User: A phenylalanine sits in a loop of my target, beside the helices where a nanobody is modelled to dock. The target is an Acinetobacter protein containing a Proteobacteria-type C-terminal domain of the TetR transcriptional regulators.

The target sequence: MCQRALSIIYLPEAMKLDRVLFELAAEQSPLTQQFFDASHSRMGNVWCGFFEQAITLNFIQADDPLKQTELIVALMLGTRHHKVLLGLDSVPTTVEIEQMIEQAIELFLLKYQPKF

The starting nanobody: QVQLQESGGGLVQAGGSLRLSCTASGRISRINAMGWFRQAPGKDREFVAAINLIGGGTDNAGSVKGRFTISRDNAKNTVYLQMNSLKPEDTAVYYCAAVGVVFSGGPGLKIYWGQGTQVTVSS

The two are predicted to dock like this:
């Protein structure tokens, strides 16, 4: 799911939608929430479902699955995603994406690996 | 694709022992934890035992504590469940599960399940 999520996030169509969302927010448009929900909530549900399952299996420490989702997404995106949206950096290569995911999972599991 | 293969199930008399094995194969970067679960007919799947493959610590369900021991052989990517003092109520399909970093469709964190192995304890 990590590779697929980053692959989707950096698609030209997805970045175009993200830029439109920022324009709507800057205009204080009532459509901002609607666009966010249409584009973001489905992915968040998939991640929360994964963490709920992993907690139930005793494979990670229990916590709020939404907090766990926000953490791993933040670790995967870093500052690079913001710079790419601003046109200040390039879309990461496949090798860079793989390295970013591996580091994000390593850091997440330092926090959330099983206590035993 | 990552695959978990269980073995070692079968029929045994009460008071006897069995050793289950679970071997992970395929394009795996690292397995972080593995565990055993069981499902008796008409019941929900329940936790049996787990091992943290980073630190080697283990956890057992209360119902099997002192009788079952989970262990590992990292050289073979294999986890074992030693089941001693077996009781008829231990009869179930035993499933191996794992969480790890894998290369299926690129690196990611995924949960994998085995196909299950039948354990039957006769009185």
């Amino acid at each position: 799911m990590c590779q697929r999520a980053l692959s989707i996030i950096y698609l030209p169509e997805a970045m175009k939608l993200d830029r439109v969302l920022f324009e709507l927010a800057a205009e204080q448009s009532p459509l901002t929430q609607q666009f966010f929900d249409a584009s973001h909530s489905r992915m968040g549900n998939v991640w929360c479902g994964f963490f709920e399952q992993a907690i139930t299996l005793n494979f990670i420490q229990a916590d709020d699955p939404l907090k766990q989702t926000e953490l791993i997404v933040a670790l995967m995106l870093g500052t690079r995603h913001h710079k790419v949206l601003l046109g200040l950096d390039s879309v990461p290569t496949t090798v860079e994406i793989e390295q970013m995911i591996e580091q994000a999972i390593e850091l997440f599991l330092l926090k959330y690996q099983p206590k035993f | 694709q990552v695959q978990l293969q269980e073995s070692g199930g079968g029929l045994v008399q009460a008071g006897g022992s069995l050793r289950l094995s679970c071997t992970a194969s395929g394009r795996i970067s690292r397995i972080n934890a593995m565990g055993w679960f069981r499902q008796a007919p008409g019941k929900d799947r329940e936790f049996v035992a787990a091992i943290n493959l980073i630190g080697g610590g283990t956890d057992n369900a209360g119902s099997v504590k002192g009788r079952f021991t989970i262990s590992r052989d990292n050289a073979k990517n294999t986890v074992y469940l030693q089941m001693n003092s077996l009781k008829p109520e231990d009869t179930a399909v035993y499933y191996c599960a794992a969480v790890g970093v894998v290369f299926s469709g690129g690196p990611g964190l995924k949960i994998y399940w085995g196909q299950g192995t039948q354990v039957t304890v006769s009185s």

How do they meet?

Reply: That residue is target Phe59, and the binder's Ala33, Phe37, Ala97 and Val99 surround it. The binder's CDR2 holds target Phe116 at the chain's end, while CDR3 lies against the helices. Numbering runs sequentially along each chain, without an antibody scheme. Every structure and outcome here is predicted, not measured.

User: Call the best design so far the baseline. How would binding shift if the binder took on arginine in place of Ile54 and leucine in place of Gly108?

Reply: It would probably strengthen, so this mutant becomes the baseline. In CDR2, Ile54 only grazes target Gln113, whereas arginine hydrogen-bonds to it and forms a salt bridge with target Glu106. In CDR3, Leu108 rests on target Gln3. Binder Arg30 also gains salt bridges to target Glu102 and Glu106. Positive charge plausibly suits this acidic patch, though neither mutation can take sole credit.

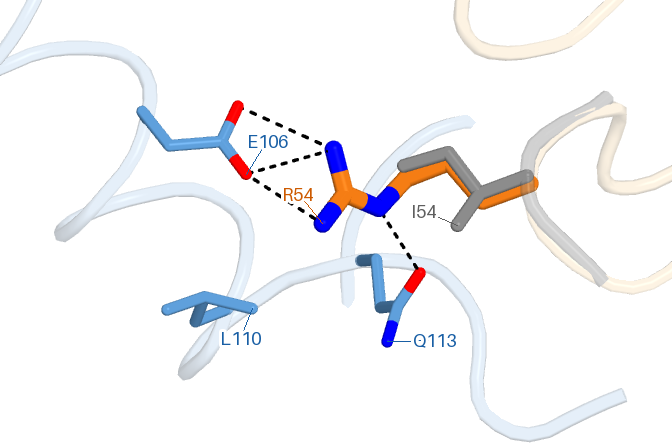
Arginine (orange) in place of binder Ile54 (gray), with target Glu106, Leu110 and Gln113 in blue. Each close-up shows one of several predicted models, with close polar atoms joined by dashes; the text goes by what most predictions agree on, which may be fewer bonds.

User: What verdict would you give leucine in place of Val101 and methionine in place of Gly106?

Reply: Unfavourable; predicted binding goes down. Both sit in CDR3. Leucine merely brushes target Ile105, as valine does, and loses a faint contact with target Glu102. Methionine reaches target Ile97, where glycine only skims Glu98. These contacts don't explain the loss.

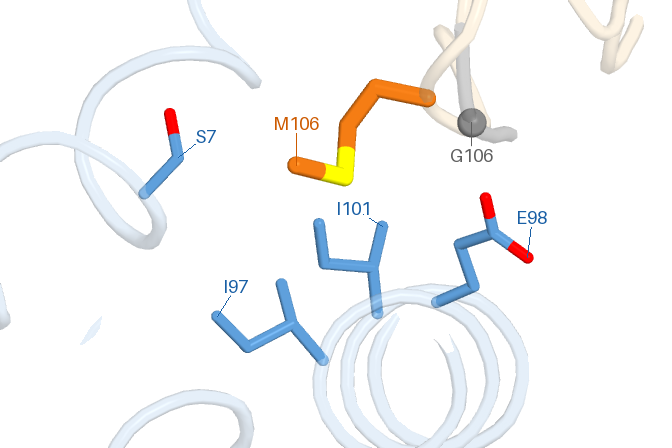
Methionine in place of binder Gly106, with target Ile97, Glu98 and Ile101.

User: Does leucine in place of both Val99 and Pro107 weaken or strengthen binding?

Reply: It strengthens predicted binding, and both CDR3 mutations join the baseline. Leu99 keeps valine's contact with target Phe59 and extends to target Phe50, perhaps filling that aromatic patch better. Leu107 stays against target Glu98 and Glu102 but leaves Ile101. Elsewhere, binder Asn52 gains a hydrogen bond to target Gln113, and binder Val101 settles onto target Ile105. Either leucine could be responsible.

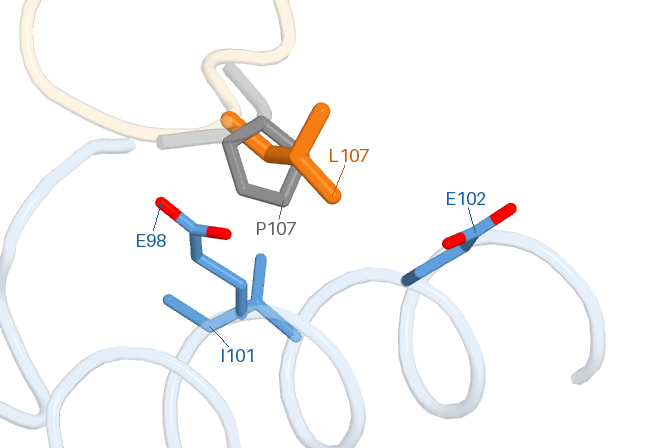
Leucine in place of binder Pro107, with target Glu98, Ile101 and Glu102.

User: Where does a mutant with tyrosine in place of Gly57 and methionine in place of Leu99 stand?

Reply: Far behind the baseline in predicted binding. Tyrosine in CDR2 leans on target Phe116, which glycine hardly reaches, and methionine adds target Ile60 to leucine's contacts. However, binder Asn52 loses its packing and backbone hydrogen bond with Phe116, and binder Phe37 leaves target Phe59. The new contacts may come at the expense of more useful ones.

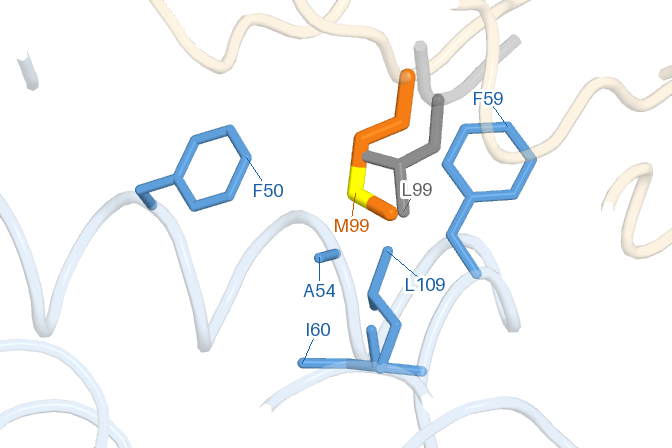
Methionine in place of binder Leu99, with target Phe50, Phe59 and Ile60.

User: How would binding shift with isoleucine in place of Ala50 and lysine in place of Asn52?

Reply: It would likely weaken. In CDR2, isoleucine keeps target Phe116 and reaches target Phe59, but binder Phe37 loses that ring, possibly through crowding. Lysine preserves the hydrogen bonds to the backbone of target Pro114 and Phe116, yet neither it nor binder Arg54 now bonds to target Gln113.

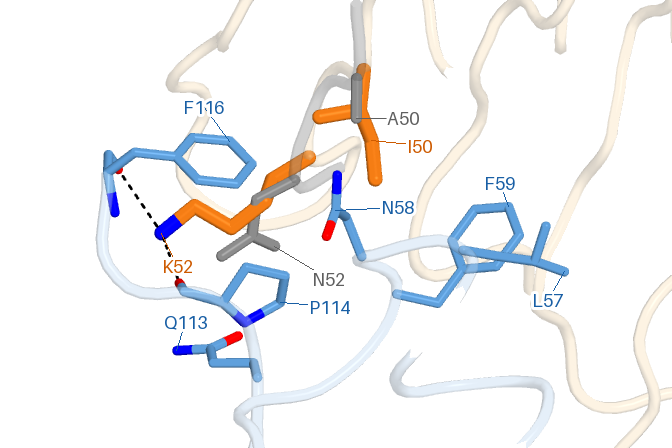
Lysine in place of binder Asn52 and isoleucine in place of Ala50, with target Phe59, Gln113, Pro114 and Phe116.

User: What is your verdict on histidine in place of Arg54 and arginine in place of Asp59?

Reply: Neutral; predicted binding is flat, so the baseline stays. Histidine still touches target Gln113 but lacks arginine's hydrogen bond there and its salt bridge to target Glu106. Arg59, also in CDR2, keeps aspartate's contacts with target Asn58 and Phe116 despite the reversed charge. The salt bridge seems dispensable, unless the mutations offset each other.

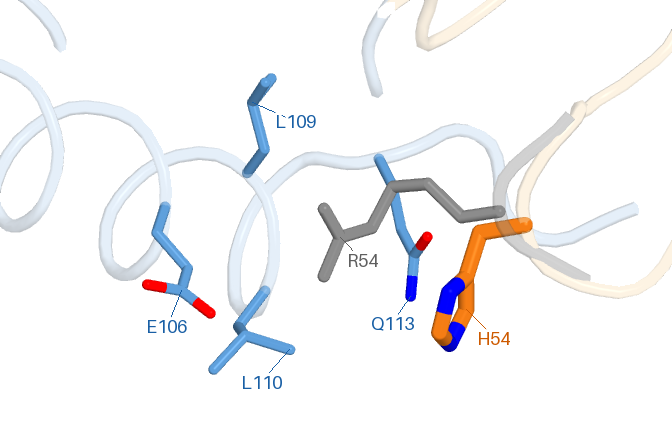
Histidine in place of binder Arg54, with target Glu106, Leu109 and Gln113.

User: Do isoleucine in place of Leu99 and phenylalanine in place of Ile111 weaken or strengthen binding?

Reply: They weaken predicted binding sharply. In the baseline, these CDR3 residues share target Phe50, and Ile111 also meets target Gln53, Ala54 and Leu57. The mutant cannot be placed reliably on the target, so its contacts are unknown. Altered branching beside a bulky ring might spoil the fit.

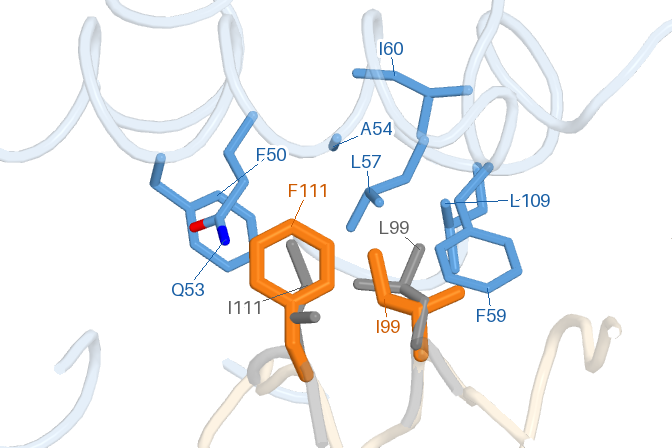
Phenylalanine in place of binder Ile111 and isoleucine in place of Leu99, with target Phe50, Ala54, Leu57 and Phe59.

User: Where do proline in place of Asn32 and valine in place of Thr58 leave the binder?

Reply: Level with the baseline in the predictions, and neither is kept. Proline in CDR1 lies against target Leu109 as asparagine does, and position 58 in CDR2 remains at the fringe of target Phe116. Binder Asn52 loses its hydrogen bond to target Gln113 without evident cost.

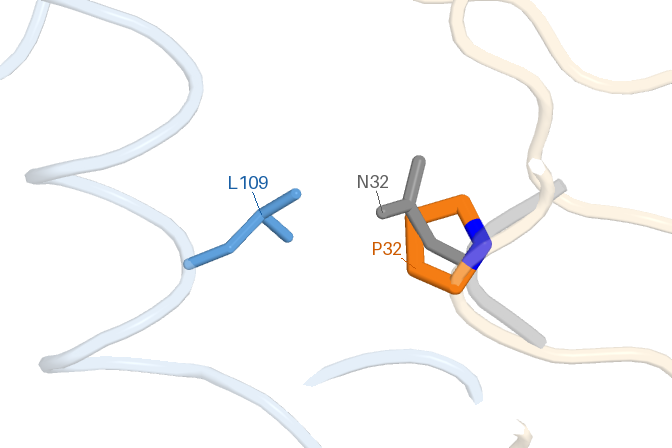
Proline in place of binder Asn32, with target Leu109.

User: How would binding shift with tyrosine in place of Ile51 and tryptophan in place of Val101?

Reply: It would likely weaken. Position 51 in CDR2 still only grazes target Phe116, and tryptophan meets target Ile105 as valine does. The larger rings find no new partners, but the contacts show no clear cause for the decline.

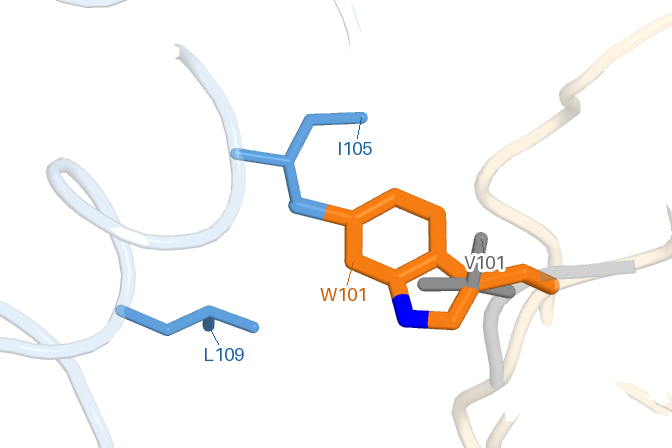
Tryptophan in place of binder Val101, with target Ile105 and Leu109.

User: What verdict would you give arginine in place of Ala98 and phenylalanine in place of Leu99?

Reply: Strongly unfavourable; predicted binding falls a long way. Arginine, like alanine, scarcely reaches target Phe59. Phenylalanine keeps leucine's partners and adds target Ala54, Ile60 and Leu109, while binder Asn52 loses its bond to target Gln113. The ring may overfill the space, or the long charged side chain may sit poorly at the base of CDR3.

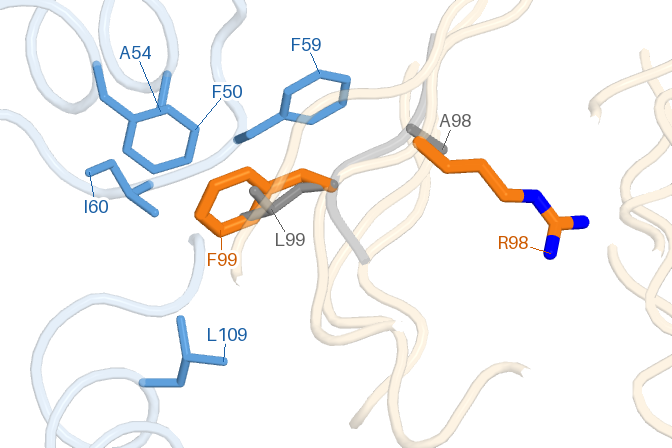
Phenylalanine in place of binder Leu99 and arginine in place of Ala98, with target Phe50, Phe59 and Ile60.

User: Do valine in place of Ile51 and tryptophan in place of Ala97 weaken or strengthen binding?

Reply: They are predicted to weaken it greatly. In the baseline, Ile51 is marginal to the interface, while Ala97 in CDR3 sits directly against target Phe59. Tryptophan may not fit there, but no trustworthy arrangement of the mutant complex emerges to confirm that.

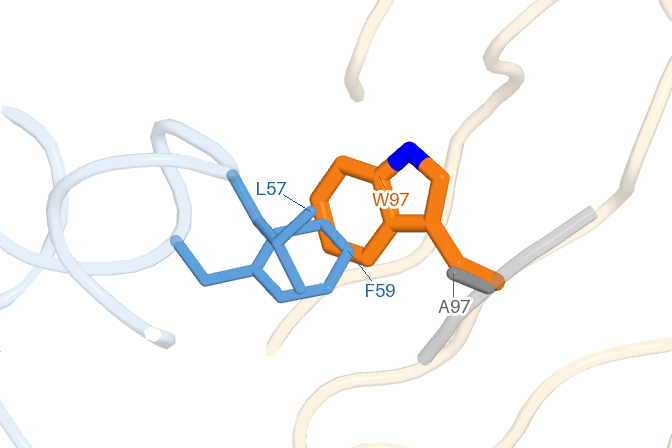
Tryptophan in place of binder Ala97, overlaid on the baseline pose, with target Leu57 and Phe59.

User: Where does a mutant with proline in place of Arg30 and glycine in place of Leu108 stand?

Reply: Level in predicted binding, so the baseline holds. Proline in CDR1 gives up the salt bridges to target Glu102 and Glu106. Glycine trades contact with target Met1 for glancing ones with Met76, Ile101 and Ile105. Meanwhile binder Phe103 comes to rest on target Glu98, Ile101 and Glu102, which may compensate.

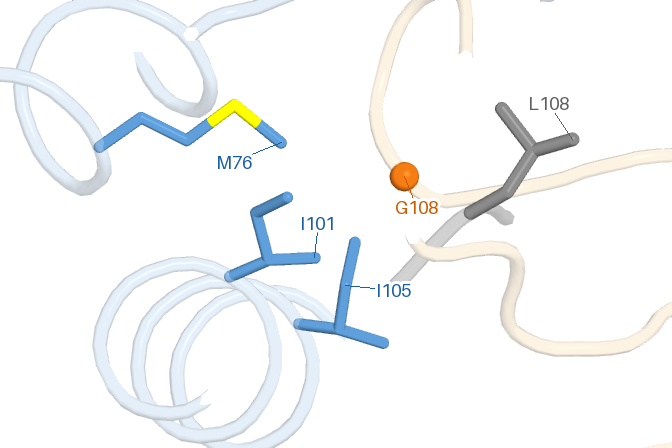
Glycine in place of binder Leu108, with the baseline binder overlaid on the mutant pose beside target Met76, Ile101 and Ile105.

User: How would binding shift with lysine in place of Thr58 and phenylalanine in place of Leu99?

Reply: It would likely weaken. Lysine, like threonine, hardly meets target Phe116. Phenylalanine again spreads onto target Ile60 and Leu109, and binder Asn52 again loses its bond to target Gln113. A second loss with a different companion mutation casts suspicion on the ring, despite its wider contact.

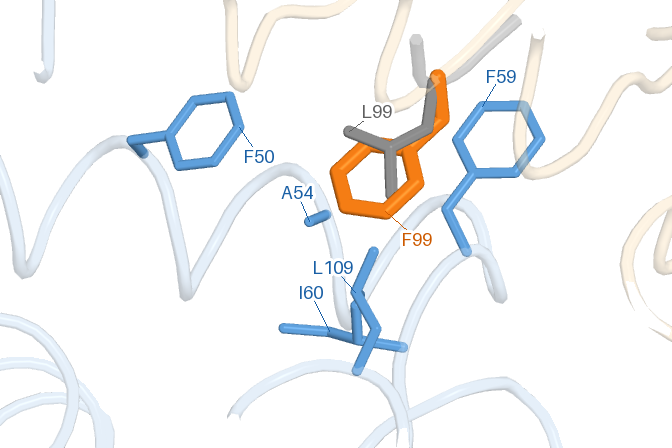
Phenylalanine in place of binder Leu99, with target Phe50, Phe59, Ile60 and Leu109.

User: What is your verdict on tryptophan in place of Arg30 and glutamate in place of Asn32?

Reply: Neutral; computed binding is flat, and neither is carried forward. Tryptophan exchanges arginine's salt bridges for packing along target Glu102, Ile105, Glu106 and Leu109, while glutamate keeps asparagine's contact with that leucine. Binder Arg54 also loses its salt bridge. Broad packing may balance the lost charge pairing.

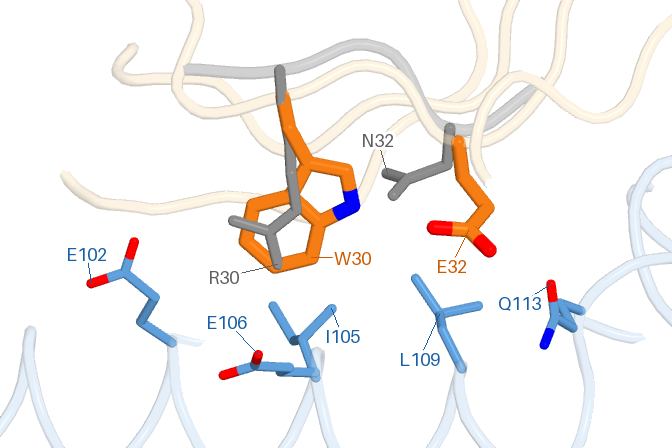
Tryptophan in place of binder Arg30 and glutamate in place of Asn32, with target Glu102, Ile105, Glu106 and Leu109.

User: Do leucine in place of Val101 and glycine in place of Leu108 weaken or strengthen binding?

Reply: They strengthen predicted binding, giving a new baseline. Leu101 keeps target Ile105 and adds Glu102. Glycine loosens the contact with target Met1, but binder Leu107 gains a backbone-to-backbone hydrogen bond with target Gln3, perhaps because the loop bends more freely. Binder Ser29 also bonds to target Glu102. Both mutations appear in earlier mutants that bring no gain, so context seems to matter.

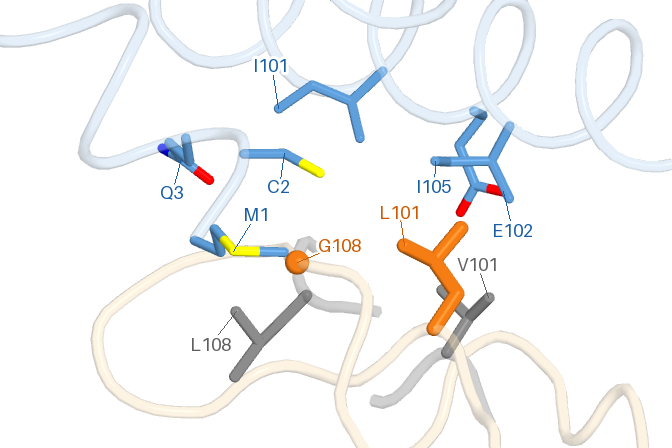
Leucine in place of binder Val101 and glycine in place of Leu108, with target Met1, Gln3, Glu102 and Ile105.

User: Where do methionine in place of Leu107 and phenylalanine in place of the binder's Leu109 leave it?

Reply: Level with the baseline in predicted binding, so neither CDR3 mutation is kept. Methionine reproduces leucine's contacts, including the backbone bonding to target Gln3. Phenylalanine keeps target Phe50 and Ile105 and adds target Ile72 and Leu109, while binder Arg30 loses its salt bridge to target Glu102. This stretch appears to tolerate other hydrophobic shapes.

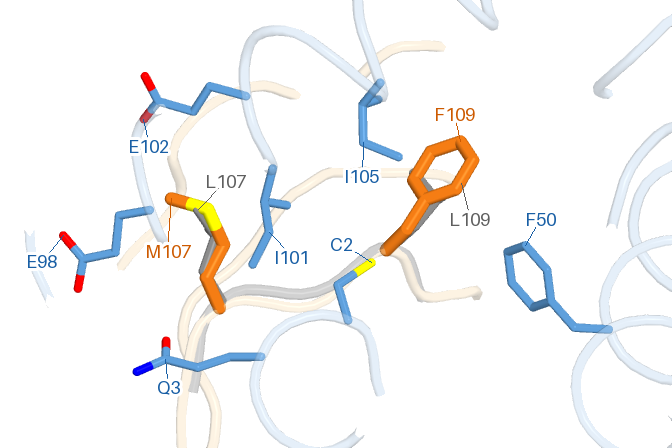
Methionine in place of binder Leu107 and phenylalanine in place of Leu109, with target Gln3, Phe50, Glu102 and Ile105.

User: Which design comes out best overall?

Reply: The current baseline, predicted to bind far better than the start: QVQLQESGGGLVQAGGSLRLSCTASGRISRINAMGWFRQAPGKDREFVAAINLRGGGTDNAGSVKGRFTISRDNAKNTVYLQMNSLKPEDTAVYYCAALGLVFSGGLGLKIYWGQGTQVTVSS

It carries arginine in place of Ile54 and leucine in place of Val99, Val101 and Pro107. Position 108 is back to glycine.

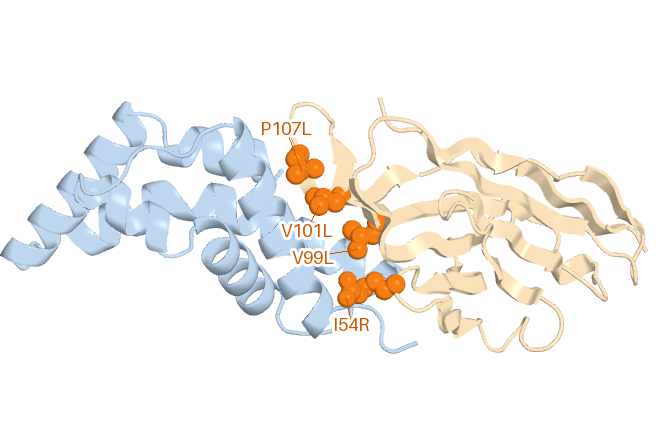
The whole final complex, with the target pale blue, the binder pale orange and the side chains that differ from the start as orange spheres.

User: What does this target want from a binder?

Reply: The predictions favour a closely fitted hydrophobic core over target Phe50, Leu57 and Phe59, built from binder Ala33, Phe37, Ala97, Leu99, Leu109, Ile111 and Trp113. Along the helix bearing target Glu102 and Ile105, they favour binder leucines at 101 and 107, with glycine at 108. At the target's tail, binder Asn52 supplies hydrogen bonds to the backbone, with a small alanine at 50 nearby. Binder arginines at 30 and 54 complement the target's glutamates, though these positions appear more forgiving.

The predictions argue against reshaping the core. Mutants with methionine, isoleucine or phenylalanine at binder position 99, tryptophan at 97 or phenylalanine at 111 all fall behind, some despite added contacts. Because the mutations come in pairs, each of these preferences remains an inference.